# Fitting a helical minibinder to the loops of an Lcl domain

How can a binder cover exposed hydrophobic side chains without stranding the charges and backbone groups between them? That is the problem posed by this loop-rich site on a bacterial Lcl C-terminal domain-containing protein. All structures and binding effects described here come from computation, and none is an experimental finding.

Target sequence: MWAKTDTMNDMGKWVNYMESLDYIRELNDKKFANHDNWRLPSKDELSTFYDESFANTDKFGKRVHIAGCFPSGCGLSMVAQLISGRPRTWVLSLRDGQFSQPDGLWTIAESARAVRTINK

Starting binder, 91 residues: SPEKIFKKWQKKFFGKLDELLKEGDPDKAMKFIKRASNPMNLFLHEQKVALEKKKDSKSPEVKKQIKKVKKLMKIFMDQMQIPIDYVAALQ

Folding the sequences together gives this model.
């Protein structure tokens, strides 16, 4: 289950990785949408969120390729959860679907969207 | 001090960014913003962690120093919002 909004929708600002972790903690502390198991997505989960056939708009009104059912005005990227022991995390560009591993902990121009595993 | 290092970094960063913006390549400008800011972001984080690991980290003086570094981290991210928005809108 994907959160309806991202850090750009909710905070109106660009974040680094540590701020994305704080954001996830805050969602869980307040039980956003009555859930407390929010997390950052894996790289594989990010690849399911993007599709070239999806049409939506970012905070500047430009096209991003996420499903139209999500609110407009999102950020331009999604950070993945850092794998323990790795120096960098994956980042997905929502405009072109490309993954990168910048210095992902310290890059300052990102956004994050929470995901959760649905409990059976 | 972390404040003096941050002020020196700001001067170099905005000077170089102004040059790059005149070239009219927003992808190059965004790459510079991310690469040039990463070491400063890491530096501030490491300053905070080092203070938190001190044996006297719970003392009022060390707690005050931690608050100063946290404030500087917020100033850093807040100041970066403007150039990031500007360049991202051009991409």
């Amino acid at each position: 289950m994907w959160a309806k909004t991202d850090t750009m929708n909710d905070m109106g600002k660009w974040v680094n990785y540590m701020e994305s972790l704080d954001y996830i903690r805050e969602l869980n502390d307040k039980k956003f949408a009555n859930h407390d198991n929010w997390r950052l997505p894996s790289k594989d989960e990010l690849s399911t969120f993007y599709d070239e056939s999806f049409a939506n708009t970012d905070k500047f009104g430009k096209r991003v390729h996420i499903a139209g059912c999500f609110p407009s005005g999102c950020g331009l990227s999604m950070v993945a959860q850092l794998i323990s022991g790795r120096p960098r995390t994956w980042v997905l560009s929502l405009r072109d679907g490309q993954f990168s591993q910048p210095d992902g902990l310290w890059t300052i121009a990102e956004s994050a969207r929470a995901v959760r595993t649905i409990n059976k | 001090s972390p404040e003096k290092i941050f002020k020196k970094w700001q001067k170099k960063f905005f000077g170089k960014l102004d040059e790059l913006l005149k070239e009219g390549d927003p992808d190059k400008a965004m790459k510079f913003i991310k690469r040039a800011s990463n070491p400063m972001n890491l530096f501030l984080h490491e300053q905070k962690v080092a203070l938190e690991k001190k044996k006297d980290s719970k003392s009022p003086e060390v707690k005050k120093q931690i608050k100063k570094v946290k404030k500087l981290m917020k100033i850093f991210m807040d100041q970066m919002q403007i150039p990031i928005d500007y360049v991202a809108a051009l991409q």

The binder's helix 2 lies along the target loop around Trp106 and Ile108, while helix 3 runs from Ile108 past target Trp14 to Phe60. Each step mutates the parent sequence, the best binder so far, and is compared with it.

## Around Ile108 and Trp14

What does N41G+M77N do? Binder Asn41 touches target Trp106 and hydrogen-bonds to its backbone, while Met77 lies against target Glu19 and Ile108.

Prediction: The modelled interaction gets stronger, and this becomes the parent sequence. Asn77 hydrogen-bonds to Glu19. Gly41 hardly reaches Trp106, but binder Ser37 and Asn38 gain bonds to the backbone of Ile108 and Trp106, respectively. A closer-fitting helix or a polar partner for Glu19 could be responsible.

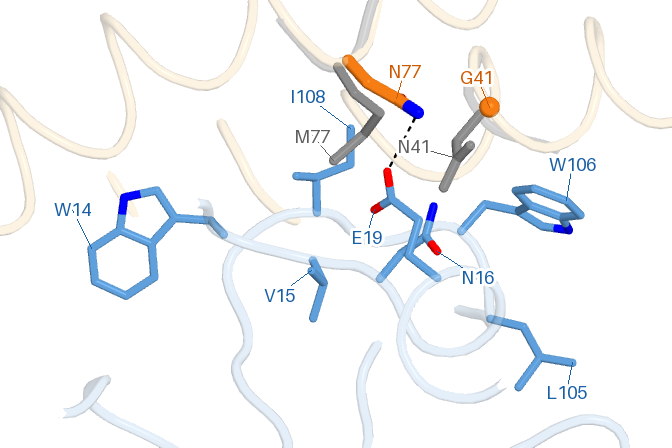
N41G+M77N near target Glu19, Trp106 and Ile108, with old side chains in gray, new ones in orange and target residues in blue. Throughout, dashed lines are the polar contacts of just the one model drawn; the discussion ignores those that don't recur across predictions.

How does F76L fare, where binder Phe76 rests against target Ile108?

Prediction: The modelled interaction is essentially unchanged, and the parent sequence stays. Leu76 keeps the contact, so an aromatic ring appears unnecessary.

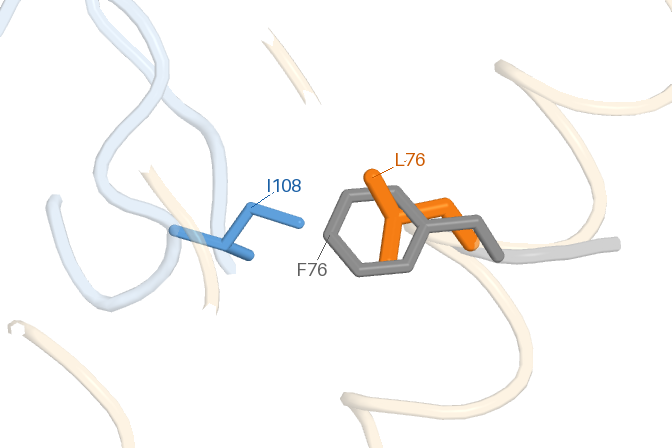
F76L beside target Ile108.

What follows from Q81M? Binder Gln81 contacts target Lys13 and Trp14 and hydrogen-bonds to the Trp14 backbone.

Prediction: This is a predicted loss and is set aside. Met81 adds contact with target Ile108, but the backbone bond disappears, as does binder Asp78's salt bridge to Lys13. Extra hydrophobic contact apparently cannot replace those polar pairings.

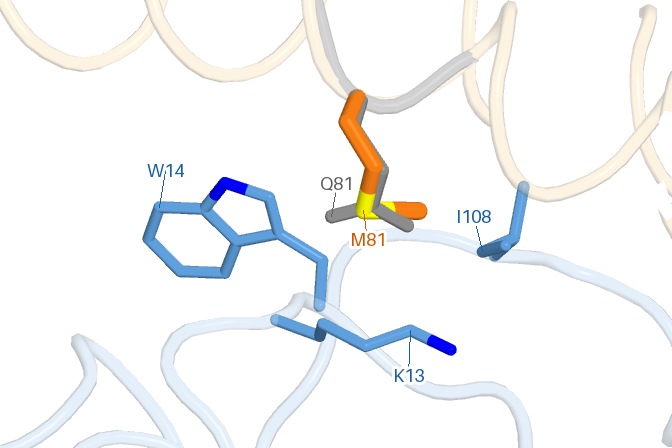
Q81M among target Lys13, Trp14 and Ile108.

## The Phe60 edge

What about R35N+A89V? Binder Arg35 only grazes target Asp103. Ala89 touches target Phe60, and its backbone hydrogen-bonds to target Lys62.

Prediction: There is no clear predicted change, so neither mutation is kept. Both positions retain their contacts, and binder Asp85 now touches Phe60 without evident benefit.

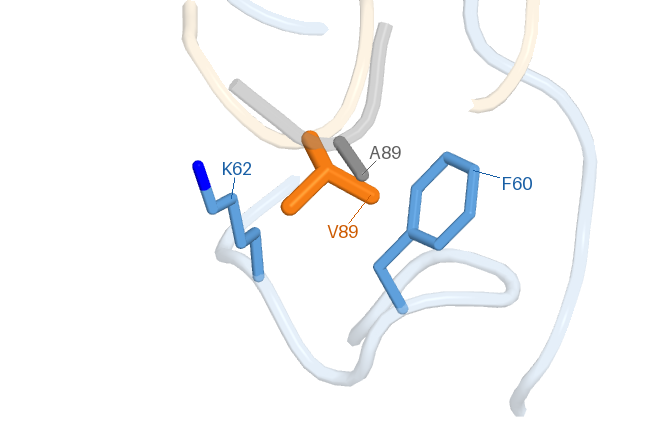
A89V beside target Phe60 and Lys62.

How does F76L+A89L compare? Binder Phe76 meets target Ile108, and Ala89 meets target Phe60 and Lys62.

Prediction: The pair brings a predicted gain and joins the parent sequence. Both leucines preserve the old contacts, binder Asn77 bonds to the target Trp14 backbone, and Asp85 touches Phe60. Since F76L alone is neutral, Leu89 is the likelier contributor, perhaps covering the Phe60 ring better than alanine or valine.

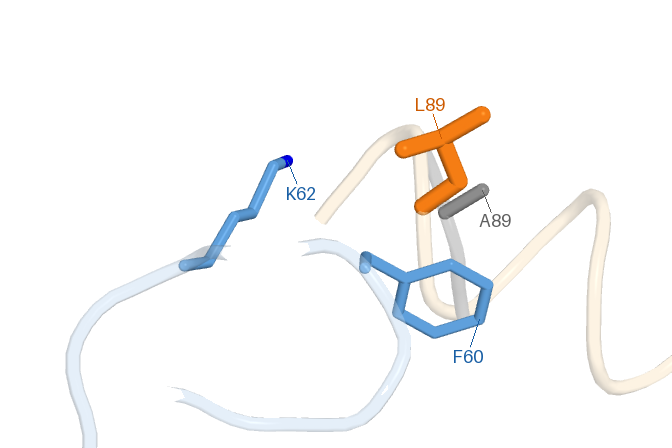
A89L beside target Phe60 and Lys62.

## Polar groups facing the loops

What happens with N38D+Q81N? Binder Asn38 lies along target Asp103, Gly104, Trp106 and Thr107, bonding to the Trp106 backbone. Gln81 touches target Lys13 and bonds to the Trp14 backbone.

Prediction: The modelled interaction gets weaker, and both are dropped. Asp38 adds a bond to the target Thr107 backbone and Asn81 keeps its partners, but binder Asn77 loses its bond to Trp14. Placing an acid beside target Asp103 may be costly, though the shorter residue at 81 could also matter.

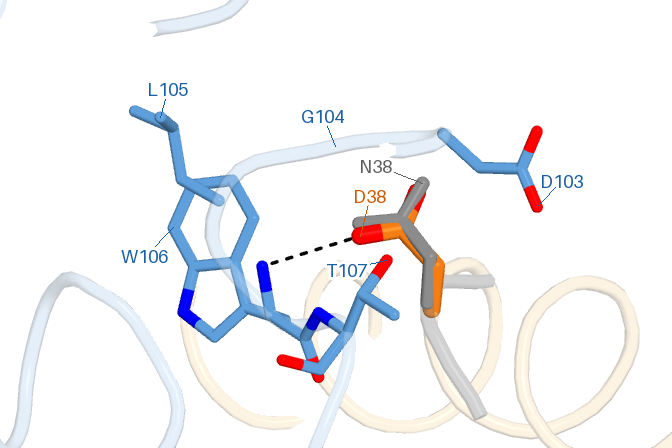
N38D along target Asp103, Gly104, Trp106 and Thr107.

And Q81D, which changes the same binder glutamine beside target Lys13 and Trp14?

Prediction: A predicted gain carries Asp81 into the parent sequence. It keeps the Trp14 backbone bond and adds a salt bridge to Lys13. That charge pairing plausibly outweighs the loss of binder Leu76's contact with target Ile108 and Asn77's bond to Trp14.

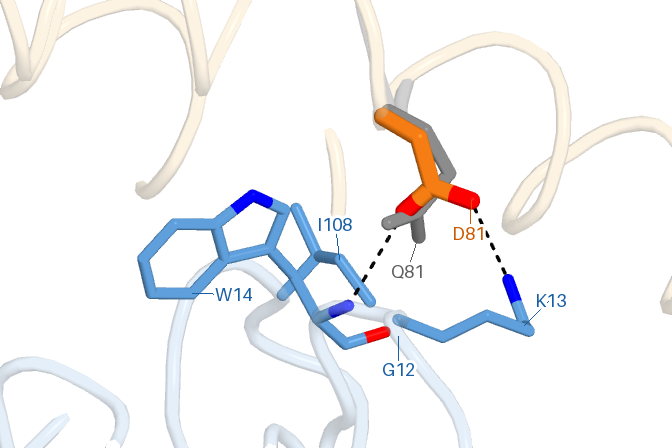
Q81D near target Lys13, Trp14 and Ile108.

What does N77R do? Binder Asn77 hydrogen-bonds to target Glu19 and touches target Ile108.

Prediction: The modelled interaction gets much weaker, so Asn77 stays. Arg77 forms a salt bridge with Glu19 but also brings positive charge close to target Lys13, and binder Asp81 loses some contact with that lysine. Repulsion and bulk probably cost more than the bridge returns.

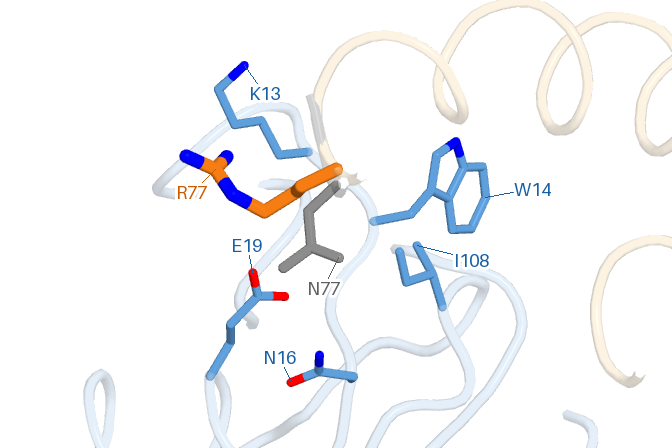
N77R among target Lys13, Glu19 and Ile108.

## Beside the two tryptophans

How does L42K+I84L fare? Binder Leu42 rests on target Trp106, and Ile84 sits among target Trp14, Ile108 and Ala109.

Prediction: The result is a predicted loss, and the pair is discarded. Both new residues keep those neighbours, yet salt bridges vanish between binder Lys34 and target Glu110, and between binder Asp85 and target Lys59. Either mutation might shift the helices enough to break them.

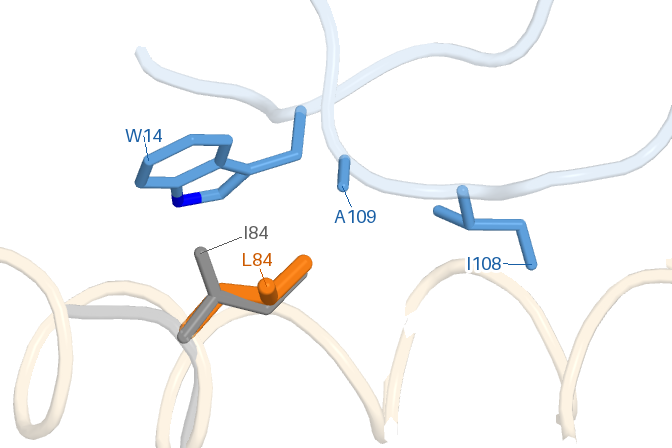
I84L among target Trp14, Ile108 and Ala109.

What follows from D85M? Binder Asp85 hydrogen-bonds to target Trp14, forms a salt bridge with Lys59 and touches Phe60.

Prediction: A large predicted loss leaves the parent sequence in place. Met85 retains only the Phe60 contact, probably because it cannot replace the carboxylate's polar interactions.

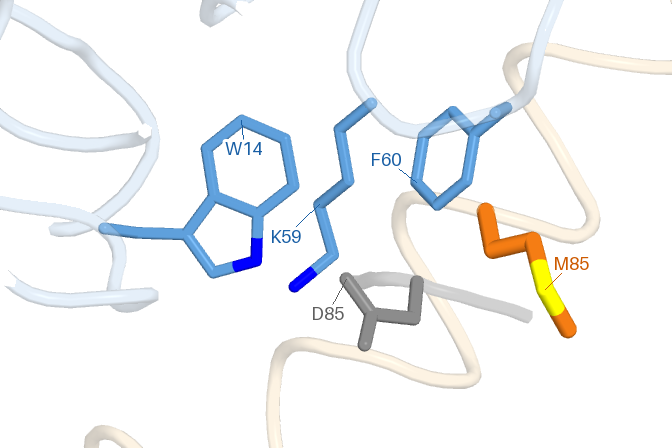
D85M near target Trp14, Lys59 and Phe60.

What about D85Q, at the same binder contact with target Trp14, Lys59 and Phe60?

Prediction: The modelled interaction is far weaker, and Asp85 stays. No reliable binding arrangement emerges. Glutamine can hydrogen-bond but is longer and uncharged, which suggests that polarity alone is insufficient.

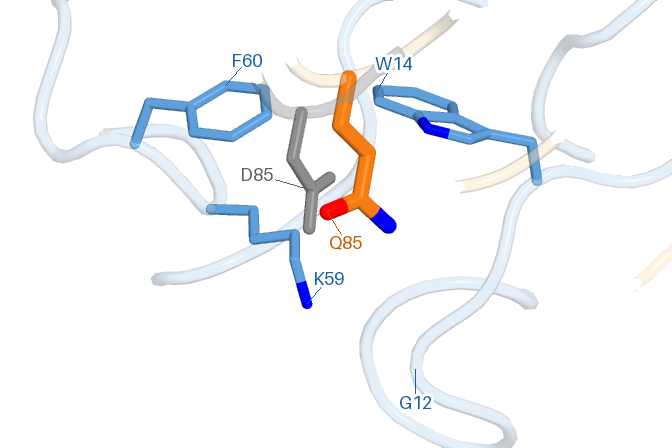
D85Q placed near target Trp14, Lys59 and Phe60.

## Across both helices

What does I33L do, given that binder Ile33 only brushes target Ile108?

Prediction: It gives a large predicted loss and is not kept. Leu33 has no stable target contact, binder Lys34 loses its bridge to target Glu110, and Asp81 loses some contact with target Trp14. The contacts at 33 do not explain so large an effect; packing within the binder may be involved.

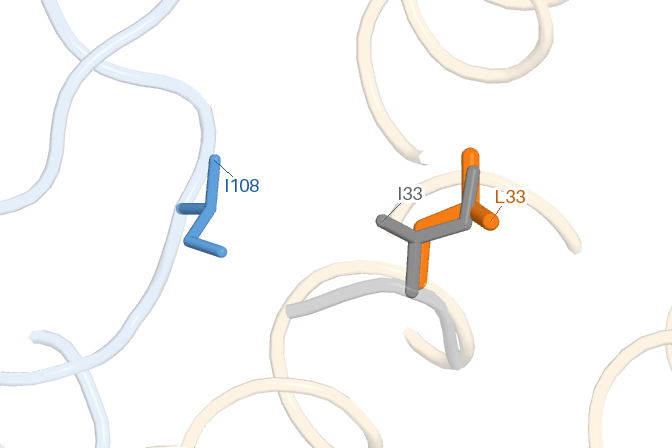
I33L near target Ile108.

How about N77Q+I84S? Binder Asn77 meets target Glu19 and Ile108, while Ile84 contacts target Trp14, Ile108 and Ala109.

Prediction: The modelled interaction weakens sharply, and both are rejected. The binder sits differently, with Gln77 against target Trp106 and Ser84 lacking a lasting partner. Removing a central hydrophobic side chain is a plausible cause, but the mutations are not tested separately.

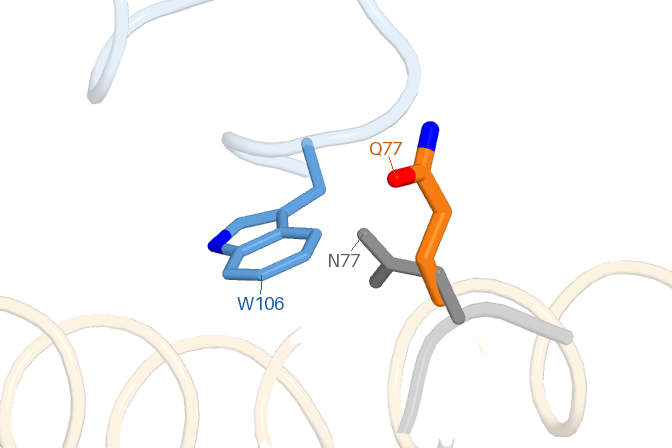
N77Q near target Trp106, with the parent binder overlaid on the variant's pose.

What happens with D81Q+D85N? Binder Asp81 and Asp85 pair with target Lys13 and Lys59, respectively, and both hydrogen-bond to target Trp14.

Prediction: The predicted loss is large, so both aspartates remain. Neither amide holds a consistent target contact. Earlier parents accommodate Gln81, which casts suspicion on Asn85 or on removing both charges together.

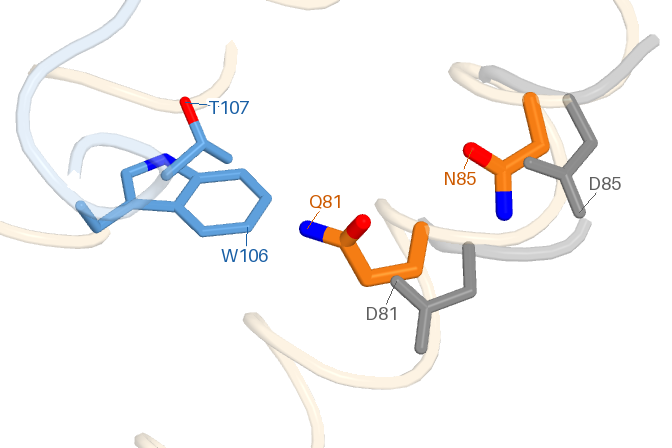
D81Q+D85N with target Trp106 and Thr107, the parent binder overlaid on the variant's pose.

How does M30N+H45R fare? Binder Met30 skims target Ala109, and His45 lies against target Trp106.

Prediction: The modelled interaction becomes much weaker, and the pair is dropped. The binder has no dependable placement. Arg45 might fit poorly beside Trp106, or Asn30 might unsettle the binder's own packing.

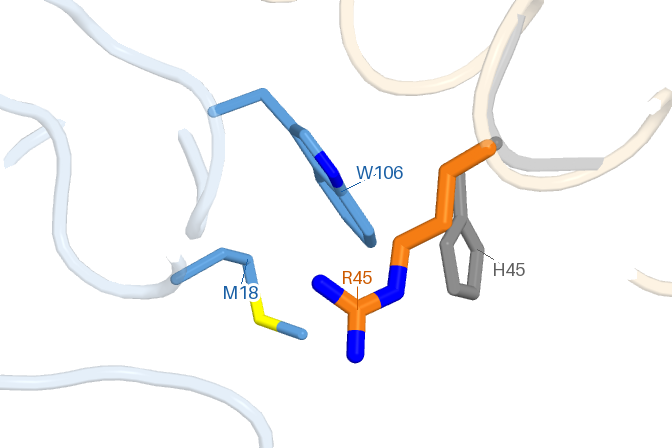
H45R near target Met18 and Trp106, with the variant laid onto the parent's pose.

## Small side chains at the interface

What follows from S37E+Q91F? Binder Ser37 touches target Ile108 and hydrogen-bonds to its backbone. Gln91 lies at the fringe, near target Lys62 and Arg95.

Prediction: A large predicted loss rules out the pair, and the model settles on no convincing complex. Glutamate may be too big for the space beside Ile108, although Phe91 could contribute.

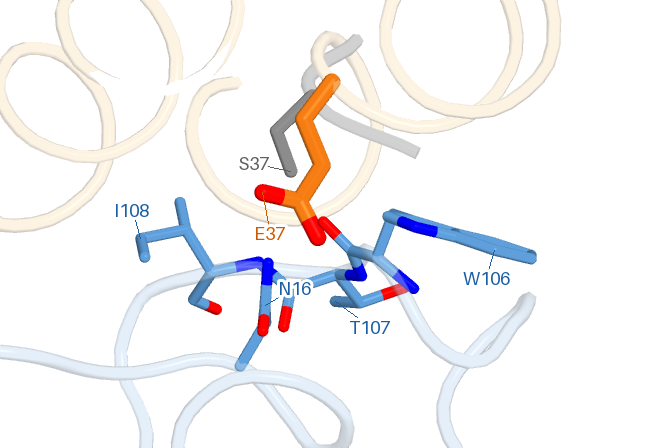
S37E near target Trp106, Thr107 and Ile108, with the variant laid onto the parent's pose.

What about A88G, where binder Ala88 rests against target Phe60?

Prediction: The modelled interaction gets far weaker, so Ala88 stays. Gly88 only grazes target Phe60, Lys62 and Arg95. Removing the methyl group probably leaves a gap, and glycine may also loosen the helix.

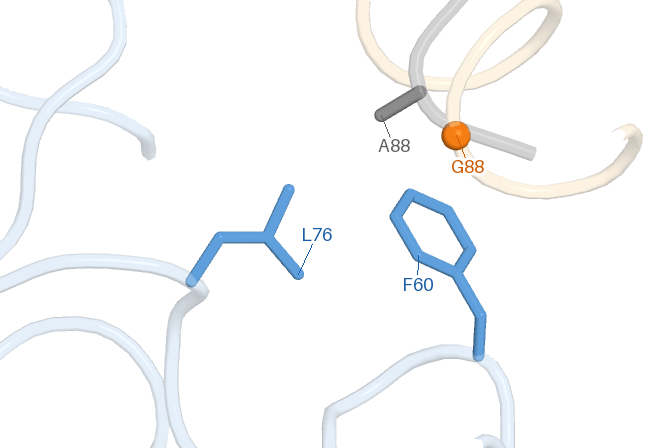
A88G near target Phe60 and Leu76.

What does S37A+A88D do? Binder Ser37 bonds to the target Ile108 backbone, and Ala88 contacts target Phe60.

Prediction: This is a large predicted loss, with no trustworthy pose, and neither mutation is kept. Ala37 lacks the bonding hydroxyl, while Asp88 would put charge against an aromatic face. Either could be responsible.

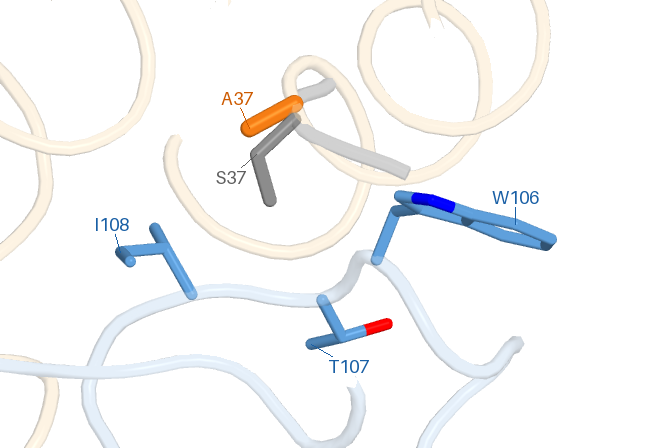
S37A near target Trp106, Thr107 and Ile108, with the variant laid onto the parent's pose.

How does S37V fare, replacing the binder serine that touches and hydrogen-bonds to target Ile108?

Prediction: The modelled interaction weakens greatly, and Ser37 stays. Val37 touches target Thr107 instead and makes no backbone bond. Together with the other variants at 37, this suggests a need for both small size and a hydroxyl.

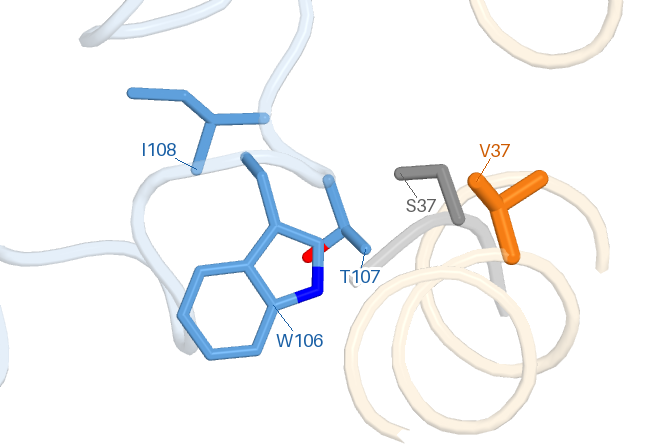
S37V near target Trp106, Thr107 and Ile108.

## What this target wants

The best design carries N41G+F76L+M77N+Q81D+A89L. Its modelled interaction is far stronger than that of the start, and its interface is predicted with confidence.

Final sequence: SPEKIFKKWQKKFFGKLDELLKEGDPDKAMKFIKRASNPMGLFLHEQKVALEKKKDSKSPEVKKQIKKVKKLMKILNDQMDIPIDYVALLQ

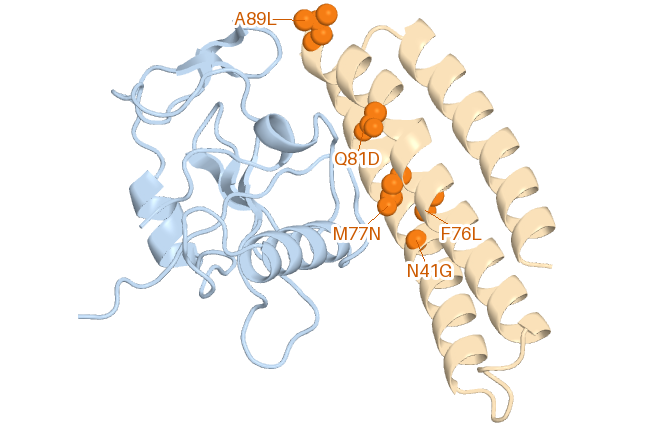
The whole final complex, with the target in pale blue, the binder in pale orange and side chains that differ from the start as orange spheres.

On helix 3, the predictions favor binder aspartates at 81 and 85, which pair with target Lys13 and Lys59 while hydrogen-bonding to Trp14. A neutral Asn77 suits target Glu19. Hydrophobic contact comes from binder Met80 and Ile84 around target Ile108, and from Ala88 and Leu89 against target Phe60. Position 76 accepts phenylalanine or leucine.

On helix 2, the predictions favor binder Ser37 and Asn38 bonding to the target loop's backbone, with Ile33 left intact nearby. Binder Leu42 and His45 cover target Trp106, and Lys34 pairs with target Glu110. Support for Asn38, Gly41, Leu42, His45 and Ile84 comes from paired mutations, and Lys34 and Met80 are never varied.

The models argue against arginine at 77 near target Lys13, methionine at 81, an uncharged residue at 85, glycine at 88, and any exchange that costs position 37 its small hydroxyl side chain.